# Editing an antibody against a bacterial BolA protein

Our target was a bacterial transcriptional regulator of the BolA protein family: MAMPAAEIEAMIRAALPDAIVEITDLAGDGDHYSARVVSQAFAGLTRVKQHKLVYDALGGRMGGQLHALQLTTSVPN

We started from this antibody Fv, with its heavy (H:) and light (L:) chains each numbered sequentially: VH: EVQLVQSGAEVKKPGSSVKVSCKASGGTSRSIISSWVRQAPGQGLEWMGGIKLDSGTTNYAQKFQGRVTITADESTSTAYMELSSLRSEDTAVYYCARYTINDDFVIQVSWGQGTLVTVSS VL: NFMLTQPHSVSESPGKTVTISCTRSSGNIVRNVVYWYQQRPGSAPTTVIYRNDKRPSGVPDRFSGSIDSSSNSASLTISGLKTEDEADYYCQSYDDSVNVYVFGGGTKLTVL

Predicted starting complex, target first:
Amino acid sequence: MAMPAAEIEAMIRAALPDAIVEITDLAGDGDHYSARVVSQAFAGLTRVKQHKLVYDALGGRMGGQLHALQLTTSVPN
Amino acid sequence: EVQLVQSGAEVKKPGSSVKVSCKASGGTSRSIISSWVRQAPGQGLEWMGGIKLDSGTTNYAQKFQGRVTITADESTSTAYMELSSLRSEDTAVYYCARYTINDDFVIQVSWGQGTLVTVSS
Amino acid sequence: NFMLTQPHSVSESPGKTVTISCTRSSGNIVRNVVYWYQQRPGSAPTTVIYRNDKRPSGVPDRFSGSIDSSSNSASLTISGLKTEDEADYYCQSYDDSVNVYVFGGGTKLTVL
């Protein structure tokens, strides 16, 4: 079973306390998500490293379904 | 894009059951949901239920709980909707819809041609 | 459980722009994605918008979708109206509290 959106959000905020997190259920199926994550922790990092911070926050709990989570990361304005 | 072909029109008596099939073909994206919607004459679209194709998990609209059963046989790429204890107000066109997703997270929703089910004495 | 409310009908002249609203009765419209379906008389529905504002391949760019969180609504906008756009339009979303799809009541678009 894929992680619920609320759990995905909670894990990201636990690792990145300042994060603004928007989770979208792409198909209305509860299994395929996109996430937009805004955090100062991304400053100075490449996109790959920014995404790695988010994936690490999820601790592999996605069960190897990382490509089922589409990420957009940015630094606060 | 996946193409959906539904089974043919049916005439049923009250109290009986109907089972409509929906066969998918073509397309390259992975199917994730089969959904069923009906439309009574002159009325809007009414969601009945659906099945997650990866797990077999079903969800039904409360109105149809206990009367509808949705199944899928992915070896034949076919989904089924069975409605029991038919009454005249179940006369409608029944549609299947299939959600697919590709590696770029593009979602497609394809619709079958519809199956007219007429319930009459 | 929430409902999606659409106007019963809208009309506009060819070449003009129409907007069809879809208001969510409870909870937040941004929580769950919105799809839009077009149904011409006597035909099966087809999808014109997925994921709030995305067009499937083959759907003209004069169709657009948007979300307005302040009014708790989604909108389908059709510009450059053509007579072939005359159809019924339905919005649909997902209620994750009870795991069901929710359809709006539909809007009949007349192109005069």

Every structure and every verdict on binding here came from computation, and none was measured.

## Step 1: H:F105V + L:Y35V

Let's begin with two aromatic residues changed to valine. In the starting design, our current lead, H:F105 in CDR-H3 lay against the target's L26 and its stretch from H67 to Q70. L:Y35 in CDR-L1 made a hydrogen bond to the backbone of target L26.

Next to the current lead, this variant was predicted to bind far worse, so we kept the start. It could not be placed reliably on the target. Valine has neither the reach of a ring nor a hydroxyl, so either edit could have been responsible.

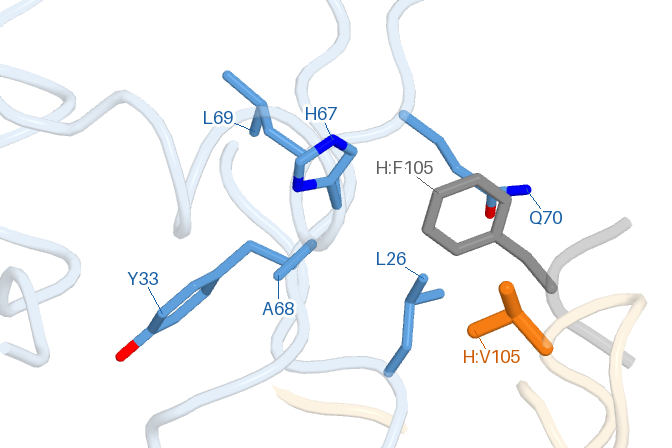
H:F105V is shown near target L26 and H67 to Q70, with the old side chain in gray, the new one in orange and the target's residues in blue. Each close-up shows one of several predicted models, with close polar atoms joined by dashes; a bond that most other predictions lack is treated as absent in the text.

## Step 2: L:Y35F + L:Y94L

Here L:Y35 kept its ring and gave up only its hydroxyl, while L:Y94 in CDR-L3 became leucine. The former had bonded to the backbone of target L26, and the latter had rested on target G28.

Following these edits, the target was expected to be bound far more weakly than by the current lead, and neither was kept. No dependable model of the complex emerged. Phenylalanine cannot supply tyrosine's hydrogen bond, and leucine has no flat face to lay against a glycine, but we couldn't separate those explanations.

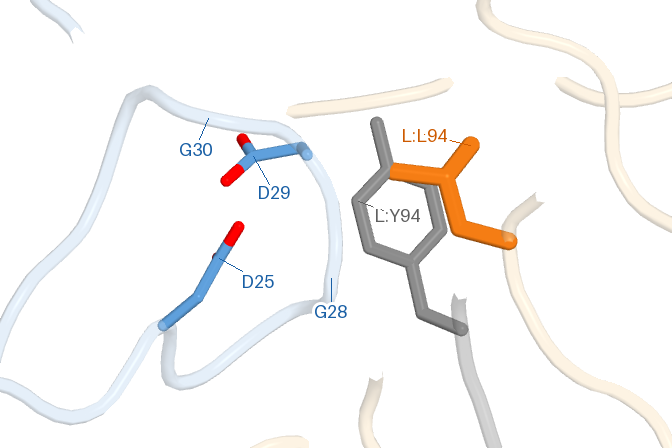
L:Y94L is shown with target D25, G28, D29 and G30.

## Step 3: L:R51L

Now to CDR-L2, where an arginine became leucine. L:R51 had leaned on target L26 and hydrogen-bonded to target Q70.

Following L:R51L, the modelled complex was about equally stable, and the current lead stayed as it was. Leucine still touched target L26, though the bond to Q70 was gone. That suggests the bond contributed little, and that a nonpolar contact was enough here.

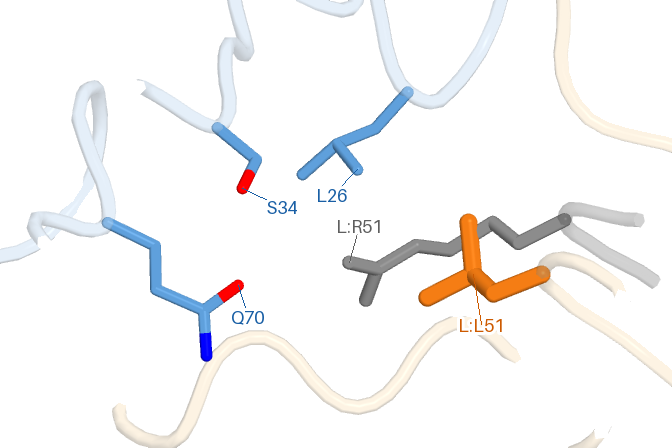
L:R51L is shown with target L26, S34 and Q70.

## Step 4: L:Y101L

This step put leucine into CDR-L3 in place of L:Y101, which had made a hydrogen bond to the backbone of target A27.

Compared with the current lead, the L:Y101L variant bound far worse in the prediction and was set aside. Its position on the target was too uncertain to read contacts from. A plausible reason is that the target's backbone needed a polar partner here, which leucine's side chain could not be.

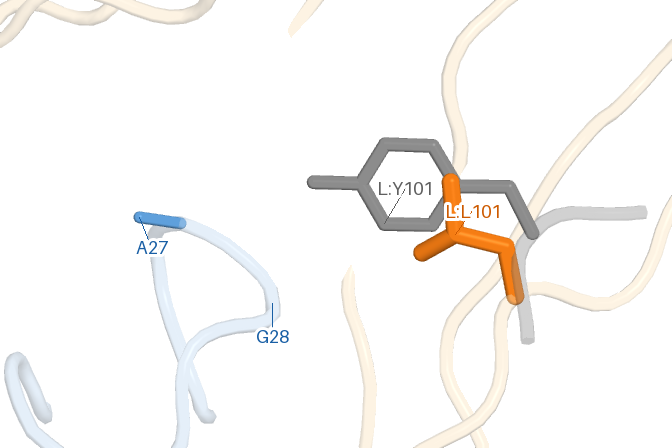
L:Y101L is shown beside target A27 and G28.

## Step 5: H:I101Q

Over on the heavy chain, H:I101 in CDR-H3 sat against the target's H32. The edit exchanged it for the polar glutamine.

Following H:I101Q, the target was predicted to be held far less well than by the current lead, so isoleucine stayed. There was no trustworthy bound structure to inspect. Histidine is polar, but its ring also offers a packing surface, and a hydrocarbon side chain probably suited that surface better.

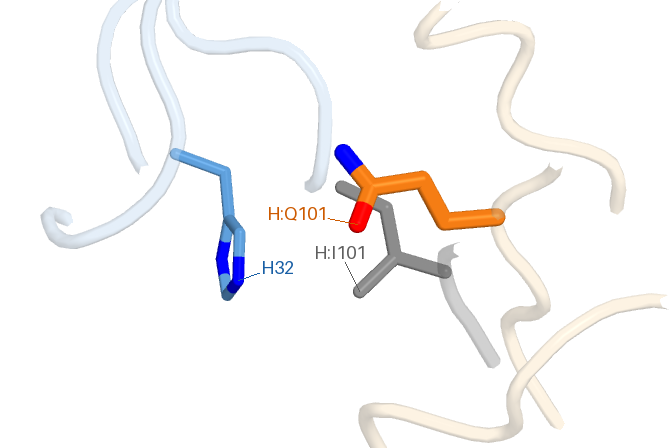
H:I101Q is shown beside target H32.

## Step 6: H:K52H + L:V33K + L:Y94T

Three edits came together here. H:K52 in CDR-H2 had lain along target D29 and bonded to its backbone, L:V33 in CDR-L1 had touched target T24, and L:Y94 had covered target G28.

With these edits, the complex was computed to be far less stable, and all three were dropped. The variant had no clear placement on the target. It removed a lysine from beside an acidic target loop, put a long charged residue in a valine's place and lost a ring, and any of those might have hurt.

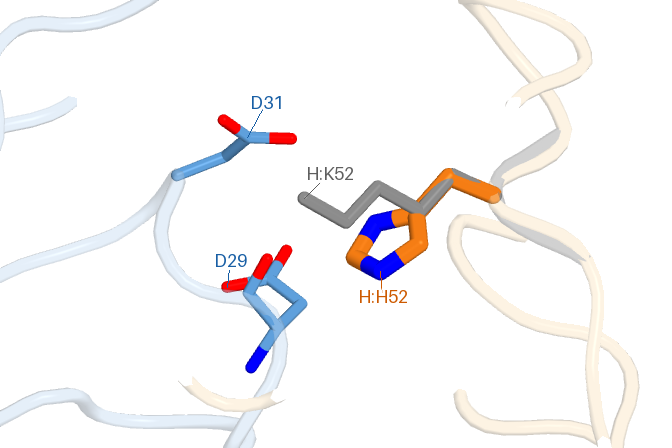
H:K52H, laid onto the earlier design's pose, is shown with target D29 and D31.

## Step 7: L:V33R

This time L:V33 changed alone, from a compact side chain touching target T24 to a long, positively charged one.

Next to the current lead, the L:V33R variant was predicted to bind far worse, and valine remained. We had no reliable contacts to explain it, but arginine may simply have been too large for the space. The same could have applied to the lysine in step 6.

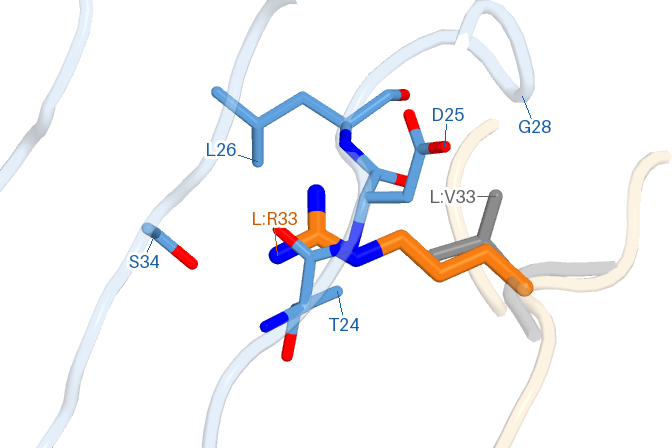
L:V33R, laid onto the earlier design's pose, is shown with target T24, D25, L26, G28 and S34.

## Step 8: L:Y101R

Arginine next went in at L:Y101, the tyrosine that hydrogen-bonded to the backbone of target A27.

Following L:Y101R, the target was expected to be bound better than by the current lead, and this variant took over. L:R101 bonded to the backbone of both target A27 and G28. Arginine's broad, hydrogen-donating tip suits neighboring backbone carbonyls, which probably helped. It also fit step 4, where leucine had no such donor to offer.

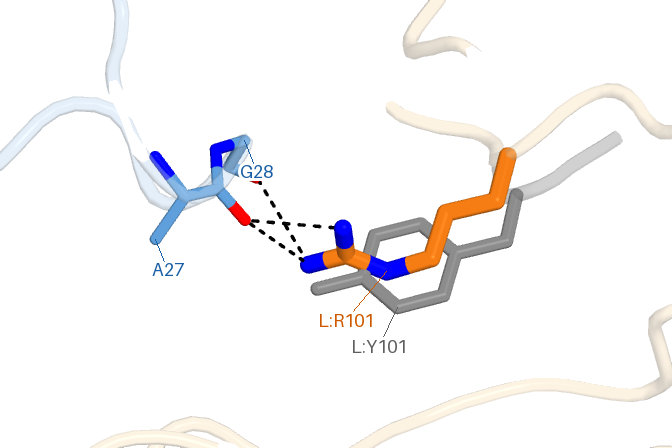
L:Y101R is shown beside target A27 and G28.

## Step 9: H:Y99F + L:V100I + L:R101Y

This step restored that tyrosine alongside two conservative edits. H:Y99 had only grazed target A27, L:V100 had made no consistent contact, and L:R101 had held the backbone of target A27 and G28.

After these edits, the predicted complex was about as stable as before, so the current lead kept its arginine. L:Y101 bonded only to target A27, H:F99 still just brushed it, and L:I100 stayed out of steady contact. Given step 8, you might have expected a loss. Perhaps the other edits compensated, but the contacts didn't show how.

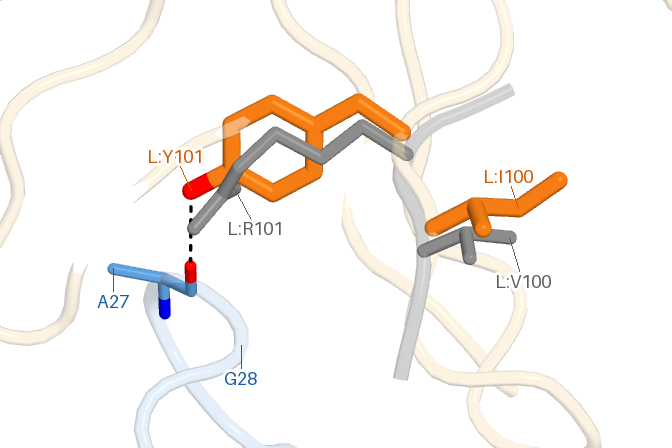
L:R101Y + L:V100I are shown with target A27 and G28.

## Step 10: H:I107P + L:V33A

In the current lead, both H:I107 in CDR-H3 and L:V33 pressed against target L26. They became proline and alanine, respectively.

Set beside the current lead, this variant was modelled as binding far worse, and we kept neither edit. Its bound arrangement was uncertain. Both edits trimmed nonpolar bulk around target L26, and proline may also have distorted CDR-H3, though this step alone couldn't assign the blame.

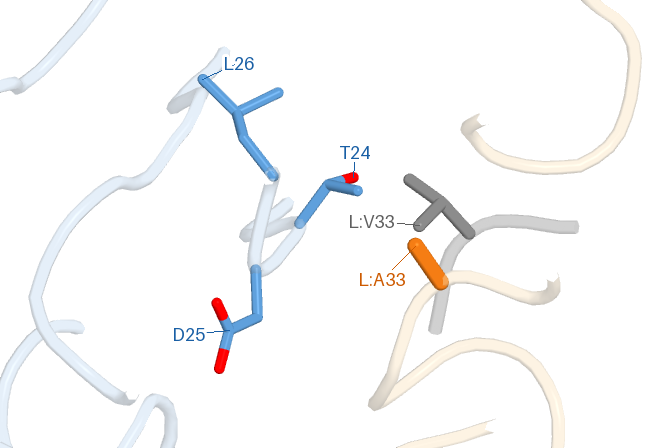
L:V33A is shown with target T24, D25 and L26.

## Step 11: H:I101L + L:V33A + L:Y94W

The same alanine now appeared in different company. Beforehand, H:I101 touched target H32, L:V33 touched target L26, and L:Y94 lay on target G28 and bonded to its backbone.

Following these edits, the target was predicted to be bound better than by the current lead, and all three were carried forward. H:L101 stayed against target H32. L:W94 gave up the hydrogen bond but spread across target D25 through G28. L:A33 kept the contact with target L26 and formed a backbone-to-backbone hydrogen bond with D25.

Nearby, L:R31 gained its own backbone bond to target D25, while L:V30 met target E22 and bonded through its backbone to T24. H:R30 lost its bond to target H32. The smaller alanine may have let CDR-L1 settle closer while tryptophan covered more surface, but no edit could take sole credit. Since alanine was tolerated here, proline became the likelier culprit in step 10.

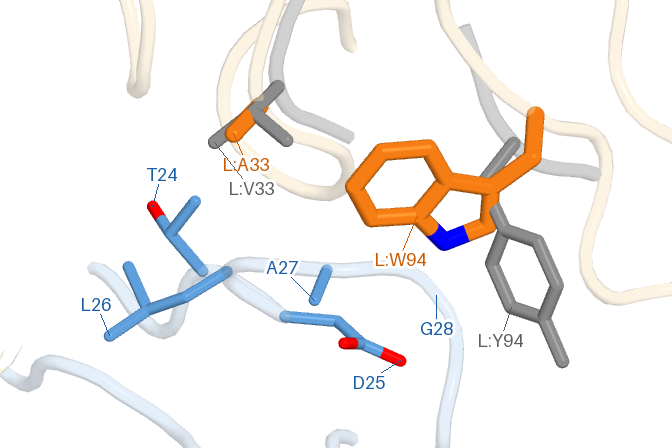
L:Y94W + L:V33A are shown along target T24 to G28.

## Step 12: L:R31N

Besides its backbone bond to target D25, L:R31 formed a salt bridge with E9 on a target helix. The edit made it a shorter, neutral asparagine.

Following L:R31N, the computed complex was less stable, so arginine stayed. The backbone bond survived, but the salt bridge did not. L:V30 also left target E22 and L:R101 lost its bond to target G28, although H:R30 regained target H32. The charge pair probably mattered, both directly and by steadying its neighbors.

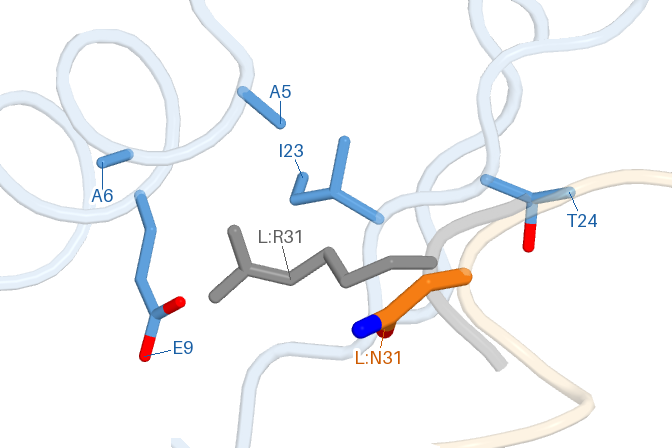
L:R31N is shown with target A5, A6, E9, I23 and T24.

## Step 13: H:Y99W + H:L101I

Back in CDR-H3, H:Y99, which scarcely reached target A27, became tryptophan. H:L101, resting on target H32, returned to isoleucine.

Next to the current lead, this variant was predicted to bind better, and it became the new lead. H:W99 now made real contact with target A27, while H:I101 sat on target H32 as leucine had. The larger ring filling a gap is the natural reading, though the edits weren't tested separately.

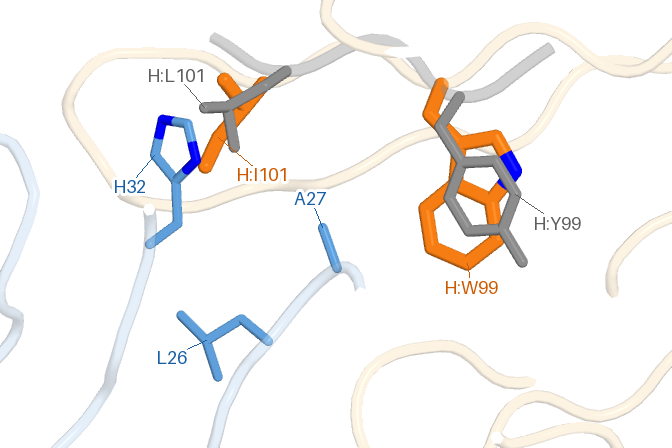
H:Y99W + H:L101I are shown with target L26, A27 and H32.

## Step 14: H:I32H + H:F105Y + L:W94P

These edits fell in three different loops. H:I32 had touched target H32, H:F105 had nestled against target L26, A68, L69 and Q70, and L:W94 had spanned target D25 through G28.

With these edits, the target was expected to be bound far worse than by the current lead, and none was kept. H:H32 made no lasting contact, and L:P94 reached only target A27 and G28. H:Y105 retained most of its packing and bonded to the backbone of target L69.

Among other shifts, L:V98 and L:N99 picked up target D29 and G28, respectively, while H:K52 lost its bond to the D29 backbone. Lost packing and a CDR-L3 reshaped by proline may have outweighed the gains, but we couldn't judge any edit individually.

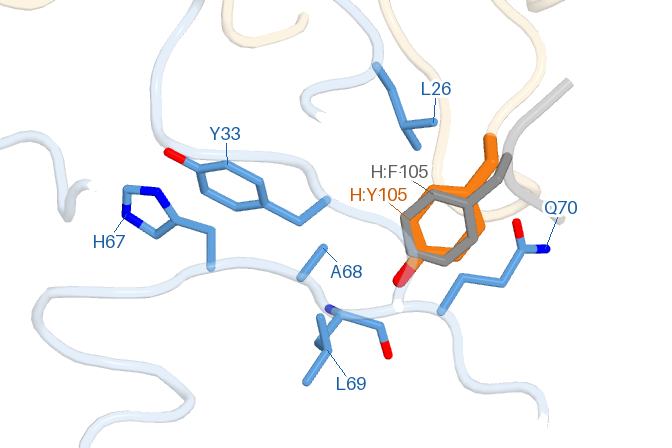
H:F105Y is shown with target L26, Y33 and H67 to Q70.

## Step 15: H:I101N

Here H:I101, still lying against target H32, became asparagine, which is similar in size but polar.

Following H:I101N, the modelled complex was less stable, and isoleucine was retained. Notice that asparagine did form a hydrogen bond to target H32. That bond apparently failed to repay the lost packing and the cost of taking an amide out of water, in line with glutamine in step 5.

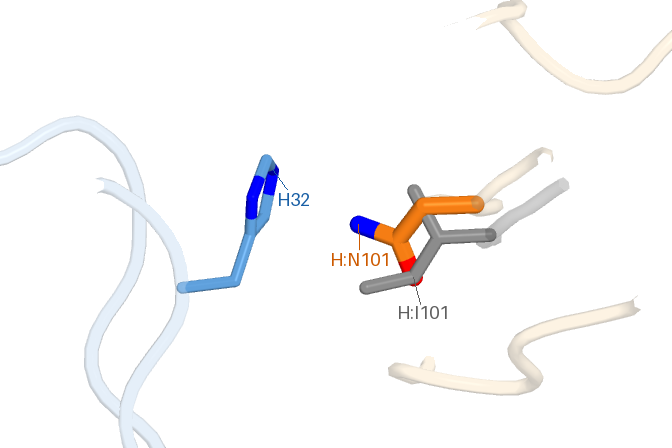
H:I101N is shown beside target H32.

## Step 16: L:A33N

Asparagine also went in at L:A33, which had touched target L26 and paired backbone to backbone with target D25.

Against the current lead, the L:A33N variant was predicted to bind far worse, so alanine stayed. L:N33 merely skimmed target T24 to L26, without the backbone bond. Packing also disappeared between L:V30 and target E22, L:R31 and target A5, and H:K52 and target D29. The larger, polar side chain probably pushed CDR-L1 away.

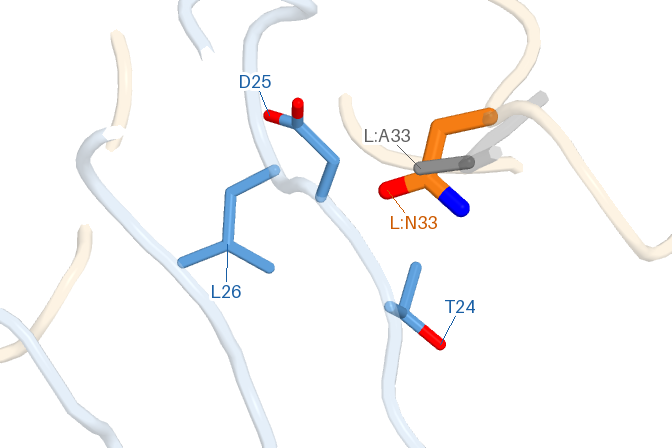
L:A33N is shown with target T24, D25 and L26.

## The final design: L:V33A + L:Y94W + L:Y101R + H:Y99W

The best design came from step 13 and was predicted to bind far better than the start: VH: EVQLVQSGAEVKKPGSSVKVSCKASGGTSRSIISSWVRQAPGQGLEWMGGIKLDSGTTNYAQKFQGRVTITADESTSTAYMELSSLRSEDTAVYYCARWTINDDFVIQVSWGQGTLVTVSS VL: NFMLTQPHSVSESPGKTVTISCTRSSGNIVRNAVYWYQQRPGSAPTTVIYRNDKRPSGVPDRFSGSIDSSSNSASLTISGLKTEDEADYYCQSWDDSVNVRVFGGGTKLTVL

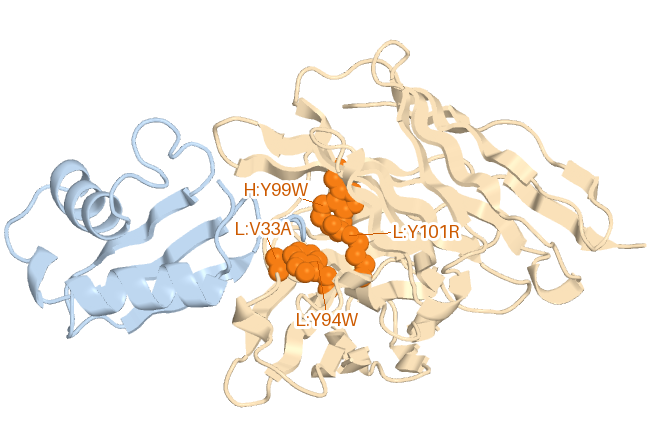
The whole final complex is shown with the target in pale blue, the binder in pale orange and the side chains that differ from the start as orange spheres.

So what did this target want? The predictions favored a binder that wrapped the target's D25 to H32 segment, covering its nonpolar surfaces and bonding to its backbone. H:F105 and H:I107 lay against target L26. Tryptophans at L:94 and H:99 covered the small residues beside it, though each arrived with other edits. L:Y35, H:K52 and L:R101 supplied hydrogen bonds to the backbone.

They also favored a small nonpolar residue at L:33, isoleucine or leucine at H:101 against target H32, and arginine at L:31 facing target E9. The bond from L:R51 to target Q70 appeared dispensable.

The predictions argued against long or polar side chains at L:33, amides at H:101, leucine at L:101 and losing the charge at L:31. On the less direct evidence of combined edits, they also disfavored proline at H:107 or L:94, removing the hydroxyl of L:Y35, and giving up the aromatic rings at H:105 and L:94.